The target was a 3-hydroxyacyl-[acyl-carrier-protein] dehydratase from Spirochaetota, an enzyme of bacterial fatty acid synthesis. The sequence used may represent one domain of the protein.

Target sequence: MAAFTDIETLLPHRKPFLFVDTIESYDDNGCVCTRKFTDEDFFFKGHFPEYPVVPGVILIETMAQGGGAALSLQKKFEEGSLFFLATVDKVKFRHQVRPGDTVRMEVTNLRATPHMVKQAGKAYVGETLCAEAEWMCLVGSADSAK

The site lay mainly on β-strands, and the binder was a 68-residue helical minibinder. A structure prediction model supplied every structure and every effect on binding described here, so none was measured.

Starting binder sequence: GEYFDDGYTKEDLFYMAESMVEMFLAMGMSIDEIEAAVAEFMGDEDLSNASEKYLYAKMKEILREKQQ

Structure prediction before any mutation:
């Protein structure tokens, strides 16, 4: 399966708050997605000016975007659906991610329906596990919004 | 105290249920659509722990009250 990079067709998110670069692979059980963080990312200006590091909450958001994008690619949601994080649980930040790092995120579908999605994710740089979490997203219908 | 195994209280879960219902409403979903979405997600009761069952029951209760 070829990697998918046209993420804006899968999610309503846009720069500067669209963080997933590529969906590498997916199946019924989950996906693998990637993001390369660079010193051009806006949050490094404040987090922290003398010690740039990807905020943990950005890693969680990136994994949730990747998981949602992969489900959208599988036609699980209506076009133009909105995504809201409702819960985040079982969070562990094990190693820092810095400018220049490429993060590989392995996302597992714990339970997914058209309007509620529960997923778990692990974020790696190389072979180092940097972060993990579980989350639930609420997904709005594009037709209900109009 | 009065905690579920995962550390949530009934008050926590009620607050969460209110927040989730309000998020769905803000997205433009009707009460009926929200009830259907919650029911579809719950599916088999055996897949949910006690706090999740409480949470979803409270969502349904809140939705019924809004229909009145």
């Amino acid at each position: 399966m070829a990697a998918f990079t046209d993420i804006e067709t899968l999610l309503p998110h846009r720069k500067p708050f669209l963080f997933v670069d590529t969906i590498e692979s997916y199946d019924d059980n989950g996906c693998v997605c990637t993001r390369k963080f660079t010193d051009e990312d806006f949050f490094f200006k404040g987090h922290f000016p003398e010690y740039p590091v990807v905020p943990g909450v950005i890693l969680i958001e990136t994994m949730a975007q990747g998981g949602g994008a992969a489900l959208s690619l599988q036609k699980k949601f209506e076009e133009g659906s909105l995504f809201f994080l409702a819960t985040v649980d079982k969070v562990k930040f094990r190693h820092q991610v810095r400018p220049g790092d490429t993060v590989r995120m392995e996302v597992t579908n714990l339970r997914a329906t058209p309007h509620m999605v529960k997923q778990a994710g692990k974020a790696y740089v190389g072979e180092t596990l940097c972060a993990e979490a579980e989350w639930m997203c609420l997904v709005g219908s594009a037709d209900s919004a109009k | 105290g009065e905690y579920f195994d995962d550390g949530y209280t009934k008050e926590d879960l009620f607050y969460m249920a209110e927040s989730m219902v309000e998020m769905f409403l803000a997205m433009g979903m009707s009460i009926d659509e929200i009830e259907a979405a919650v029911a579809e997600f719950m599916g088999d009761e055996d897949l949910s722990n006690a706090s999740e069952k409480y949470l979803y029951a409270k969502m349904k209760e809140i939705l019924r009250e809004k229909q009145q």

On the target, Phe84, Ala86, Met116, Met136 and Leu138 formed a nonpolar surface, accompanied by the charged Asp89, Arg111 and Lys118 and a loop carrying His115. The binder's first helix laid Met20, Met23, Phe24 and Met27 around Leu138, and its second helix set Phe41 against Arg111, Thr113, Met116 and Met136. Binder Tyr8 hydrogen-bonded to Asp89, while Glu52 in the third helix formed a salt bridge with Lys118. Throughout, mutations and residues numbered up to 68 belong to the binder, and higher numbers to the target.

The first step combined E45P, L47V, S48F and K60L, and it ranked higher than the starting design. Loop residue Ser48 had only grazed the target's Arg111, whereas Phe48 packed against both Arg111 and Lys118. An aromatic ring suits the long stems and positive tips of these side chains, a plausible source of the gain. Val47 lost the backbone hydrogen bond that Leu47 had made to Arg111, but Glu40 acquired one. Positions 45 and 60 made no lasting contact. All four mutations were carried forward.

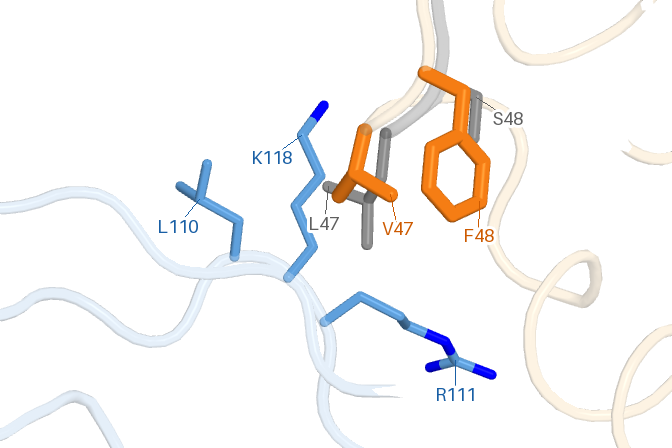
L47V and S48F beside target Leu110, Arg111 and Lys118, with the old binder laid onto the new pose; in the close-ups, old side chains are gray, new ones orange and target residues blue. These views use one predicted model apiece and draw its polar contacts as dashes; the text counts only contacts that most of the models share.

F41L with E52R was expected to reduce affinity sharply relative to the best design so far. The model could not place this variant reliably. Leucine would probably cover less of the surface that Phe41 spanned from Arg111 to Met136, and arginine would put a positive charge where Glu52 had paired with the target's Lys118.

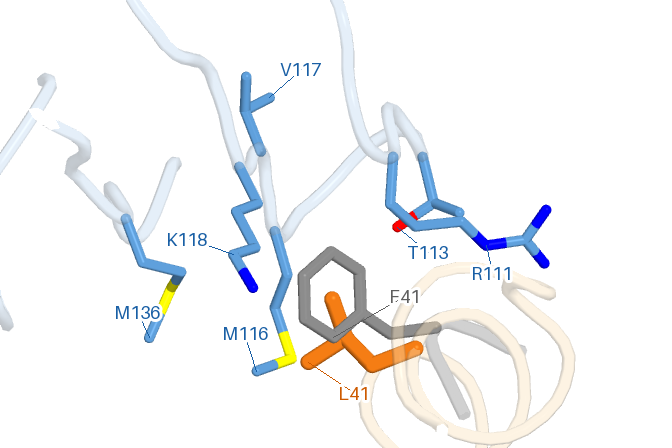
F41L laid onto the earlier pose, among target Arg111, Thr113, Met116 and Met136.

The set M20L, M27V, M29L and V47D ranked far lower, with no dependable binding geometry. Met20 had rested on the target's Ala86, Met136 and Leu138, Met27 on Phe84, Leu138 and Gly140, and Met29 on His115. Shorter, branched replacements may not reach as these flexible chains did, although the charge added at loop position 47 could also have mattered.

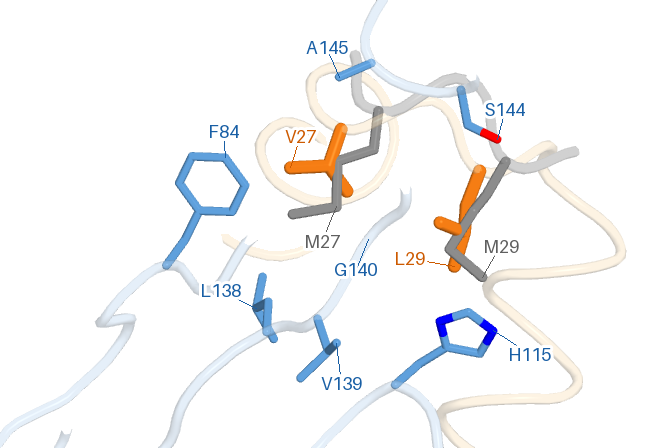
M27V and M29L near target Phe84, His115 and Leu138.

Changing the first helix through F24H, A26D and M27L was expected to hurt badly. The binder's position became uncertain. Phe24 had packed against the target's His115, Met116 and Leu138, and a smaller, more polar histidine would probably suit that largely greasy spot less well. Met27 was lost at the same time, while Ala26 had been peripheral.

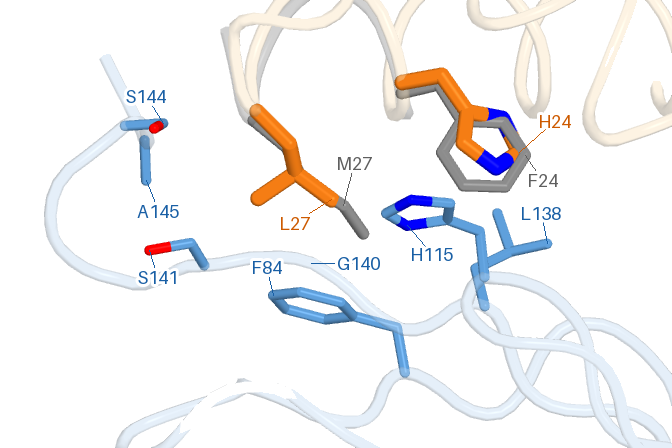
F24H and M27L with target Phe84, His115, Leu138 and Gly140.

The next step, E2D, D5P, E40D and V47L, ranked lower. Asp40 preserved the backbone hydrogen bond to the target's Arg111 and the packing on Thr113, Leu47 leaned on Arg111, and positions 2 and 5 stayed clear of the target. Met136 exchanged one binder partner, Met20, for another, Tyr56. These modest shifts offered no clear explanation.

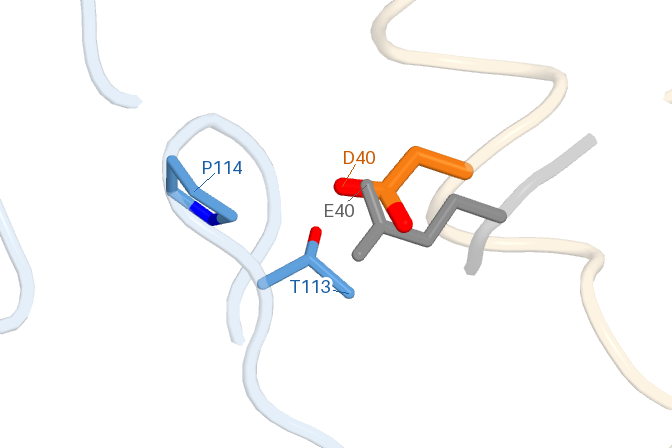
E40D next to target Thr113 and Pro114.

Y8K and A37R together were expected to reduce affinity greatly. Yet Lys8 turned the tyrosine's hydrogen bond with target Asp89 into a salt bridge, and Arg37 touched His115 as alanine had. The contacts did not account for the drop, but a new charge pair evidently did not guarantee a better design.

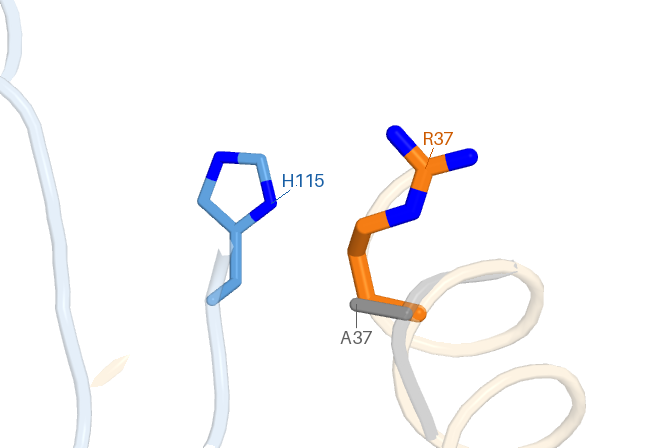
A37R beside target His115.

A variant carrying M27K, A37G, V38A and E52P ranked much lower. It had no convincing pose, and several causes were plausible. Lysine brought a charge to the target's Phe84 and Leu138, proline removed the partner of Lys118, and both glycine and proline tend to destabilize helices.

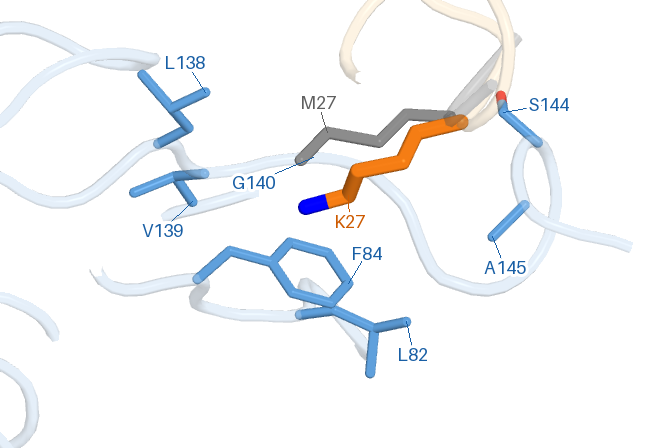
M27K laid onto the earlier pose, near target Phe84, Leu138 and Gly140.

M20L, F24M, V47Q and F48V were jointly expected to hurt. Leu20 no longer reached the target's Ala86, and Met24 kept Met116 and Leu138 but left His115. Gln47 and Val48 merely brushed Arg111, so the packing that Phe48 had supplied was gone, as was the Glu40 backbone hydrogen bond. Thinner coverage on both sides of the site probably contributed.

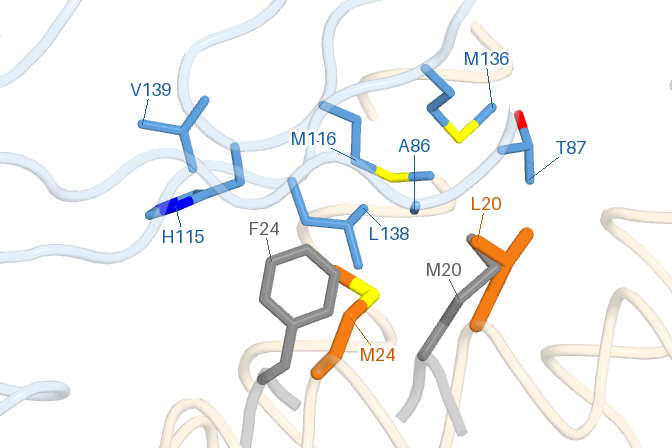
M20L and F24M against target Ala86, Met116, Met136 and Leu138.

With Y8F, F24M and F48L, the design ranked far lower and could not be docked with confidence. Phe8 lacked the hydroxyl suited to hydrogen bonding with the target's Asp89, and positions 24 and 48 again lost their rings. Since Met24 had been compatible with a defined pose in the previous step, it was unlikely to be the whole cause.

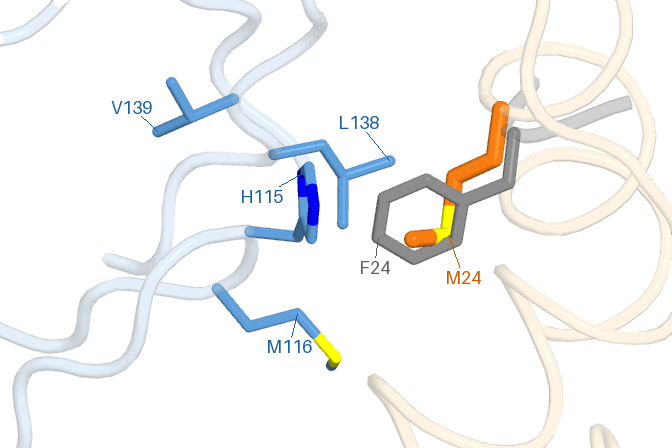
F24M near target His115, Met116 and Leu138.

L25E, G43A and Y56F were expected to enhance affinity. In the third helix, Tyr56 had packed on the target's Met116, while Phe56 lay on Met136, a nonpolar partner well matched to a ring without a hydroxyl. Val47 also gained a backbone hydrogen bond to Lys118, although Met20 left Met136. Glu25 had no steady contact and Ala43 only skimmed Arg111, so any benefit from them may have been indirect, such as alanine firming up its helix. This became the best design so far, with all three mutations retained.

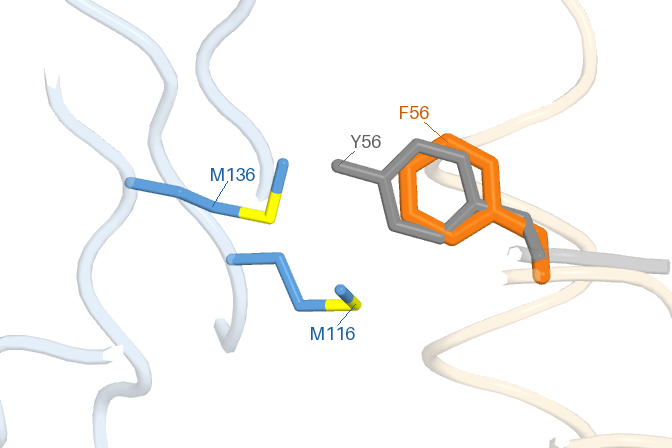
Y56F with target Met116 and Met136.

The combination F24Y, M29F and E33M ranked far below that new best design. No trustworthy complex emerged. Tyrosine added a hydroxyl where Phe24 met the target's Met116 and Leu138, and a rigid ring replaced Met29 beside His115, either of which might have disturbed the fit. Glu33 had not been steadily engaged.

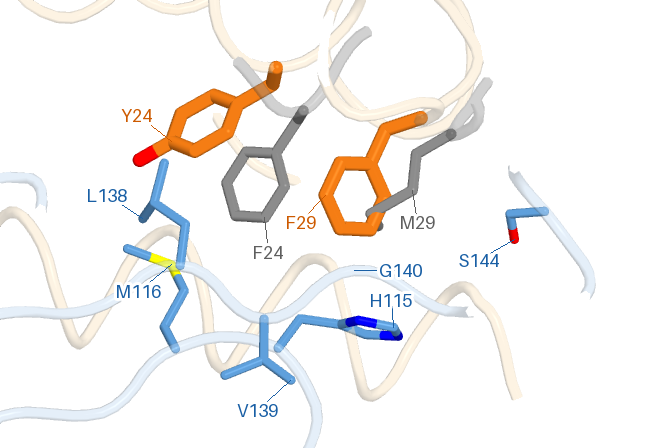
F24Y and M29F laid onto the earlier pose, by target His115, Met116 and Leu138.

Pairing M23R with E52G was expected to reduce affinity. Arg23 maintained the methionine's packing on the target's Leu138 and also reached Phe84, though it brought a charge to that nonpolar patch. Gly52 gave up the salt bridge to Lys118, and the Val47 backbone bond to the same lysine disappeared. Losing these polar links was a plausible cost.

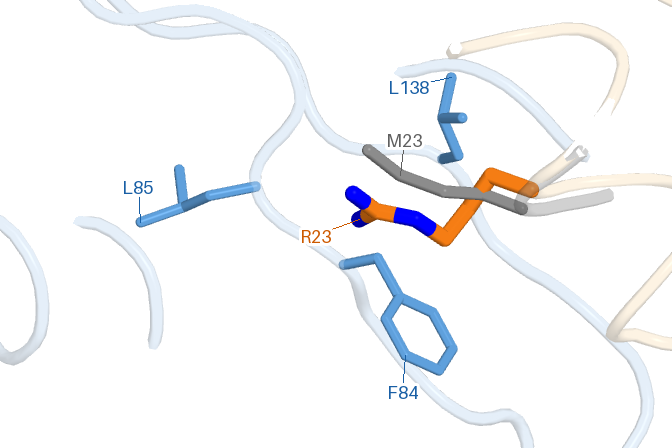
M23R beside target Phe84, Leu85 and Leu138.

F41Y plus A43L ranked considerably lower. Tyr41 held most of the phenylalanine's contacts but lost the target's Val117 and Lys118, while Leu43, like alanine, hardly met Arg111. Val47 and Phe48 also lost their interactions with Lys118, suggesting that the added hydroxyl or the bulkier neighbor had unsettled this region.

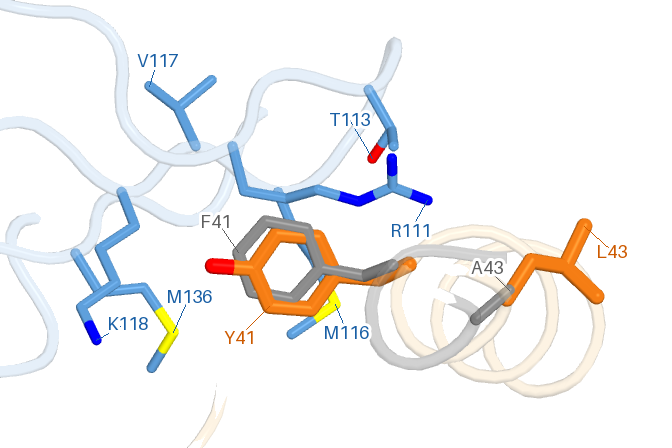
F41Y and A43L near target Arg111, Met116, Val117 and Lys118.

The step made of M20I, E40D, D44S and F56L was expected to hurt. Ile20 and Ser44 kept their predecessors' contacts, and Asp40 even added a salt bridge to the target's Arg111. However, Leu56 lost Met136 and only grazed Met116, Phe41 slipped off Thr113, and Glu52 came close to the like-charged Glu134. Poorer packing and repulsion may have outweighed the new bridge.

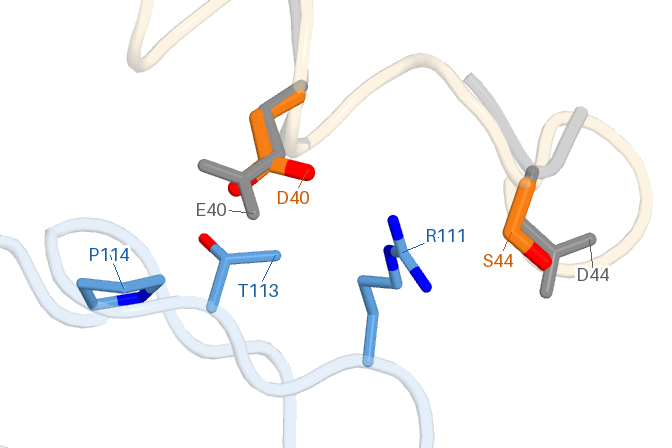
E40D and D44S alongside target Arg111, Thr113 and Pro114.

Introducing M29I, V38T, F41E and E52N was expected to lower affinity substantially. The model found no secure placement. Glutamate replaced the ring that had covered the target's Met116 and Met136, an unfavorable setting for a charge despite the nearby Arg111. Neutral Asn52 could not form a salt bridge with Lys118, and the Met29 contact with His115 was also at stake.

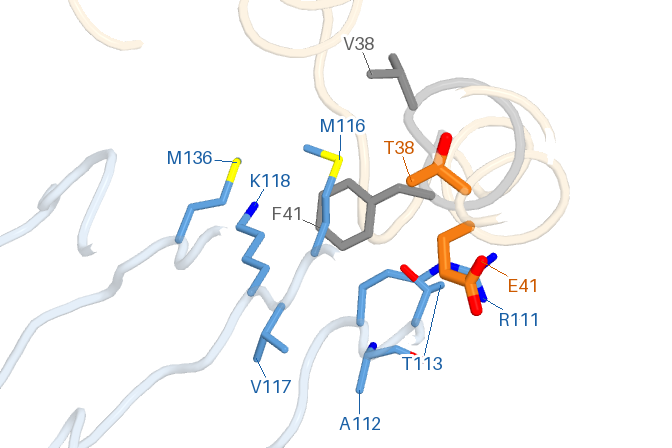
F41E and V38T laid onto the earlier pose, with target Arg111, Thr113, Met116 and Met136.

Four tyrosine mutations, F41Y, V47Y, F48Y and F56Y, ranked far lower as a group, and the pose was unreliable. Positions 41, 47 and 48 all bordered the target's Arg111 and Lys118, so added bulk and hydroxyls may have crowded them. Tyr56 had been accommodated in earlier designs and was a less likely main cause.

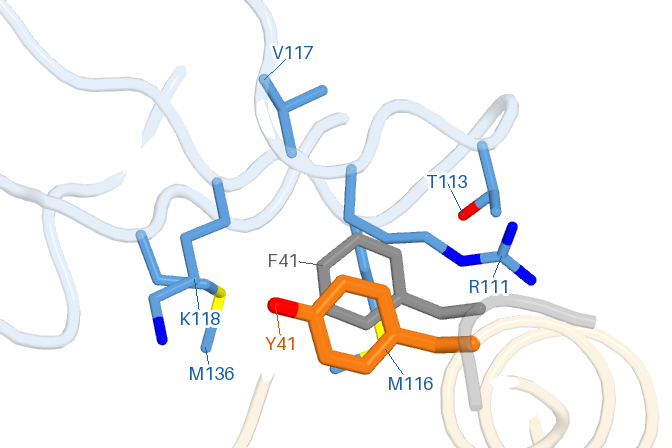
F41Y amid target Arg111, Thr113, Met116, Lys118 and Met136.

M27V, G28N and F41W were expected to hurt severely. Again the binder lacked a well-defined position. Tryptophan may have been too large for the space Phe41 occupied, and valine too short to follow Met27 across the target's Phe84 and Leu138. Gly28 had made only glancing contact, with Ser144 and Ala145.

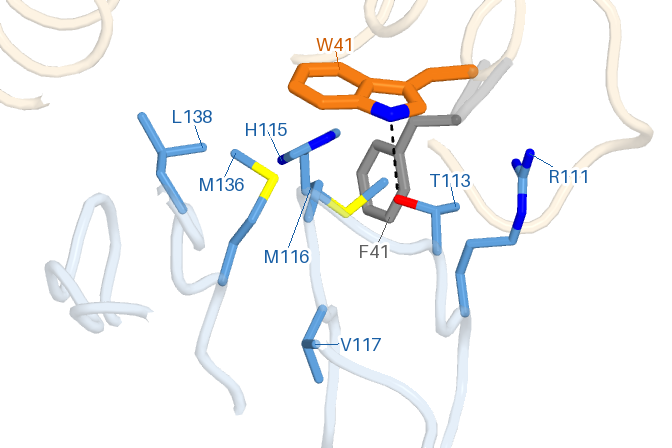
F41W among target Arg111, Thr113, Met116 and Met136.

A26G together with A39I was expected to help. Neither position, in the first and second helices respectively, touched the target steadily before or after. The contacts therefore left the gain unexplained, though a subtle adjustment of the binder's own shape was possible. Both mutations were kept in the new best design so far.

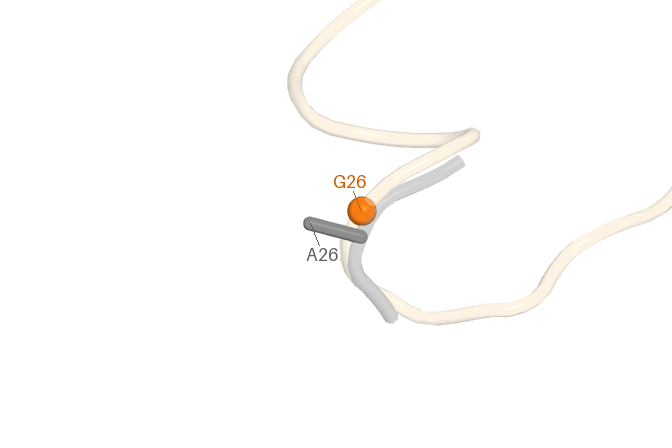
A26G, with no target residue close enough to be drawn.

F24E with M27L ranked much lower than that design. Leu27 kept the methionine's packing and added the target's Leu82, but Glu24 lost Met116 and set a carboxylate against the nonpolar Leu138, the more obvious chemical mismatch. Elsewhere, Val47 stopped packing on Arg111, and Glu52 approached the negatively charged Asp89.

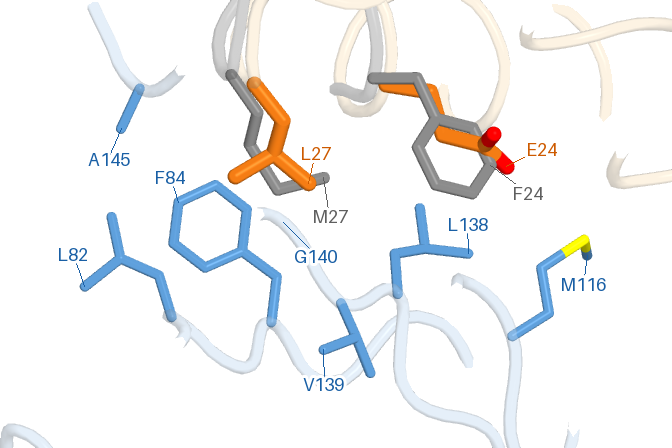
F24E and M27L with target Leu82, Phe84, Met116 and Leu138.

The best design overall carried L25E, A26G, A39I, G43A, E45P, L47V, S48F, Y56F and K60L. It ranked far higher than the starting binder, and its interface was predicted with confidence.

Final binder sequence: GEYFDDGYTKEDLFYMAESMVEMFEGMGMSIDEIEAAVIEFMADPDVFNASEKYLFAKMLEILREKQQ

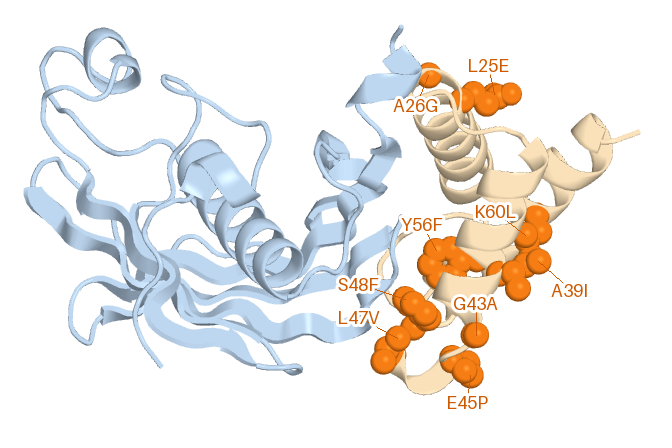
The whole final complex, with the target pale blue, the binder pale orange and side chains that differ from the start shown as orange spheres.

Because mutations always came in groups, the preferences at single positions remained inferences. The predictions favored broad nonpolar coverage of the target's strands: binder methionines at 20, 23 and 27 over Ala86, Phe84 and Leu138, with phenylalanines at 24 against Met116 and Leu138, at 41 between Arg111 and Met136, and at 56 on Met136. Around this core, they favored Phe48 and Val47 against Arg111 and Lys118, an acidic Glu52 paired with Lys118, Tyr8 hydrogen-bonded to Asp89, Glu40 beside Arg111 and Thr113, and Met29 and a small Ala37 next to His115.

The predictions argued against putting charges on the nonpolar patch, shortening its methionines or removing the acid at 52. Every variant that replaced Phe24 or Phe41 ranked lower, even when the replacement was another aromatic residue. Extra salt bridges did not rescue the variants that gained them, so the modelled interface was best served by preserving its close packing and building on it at the edges.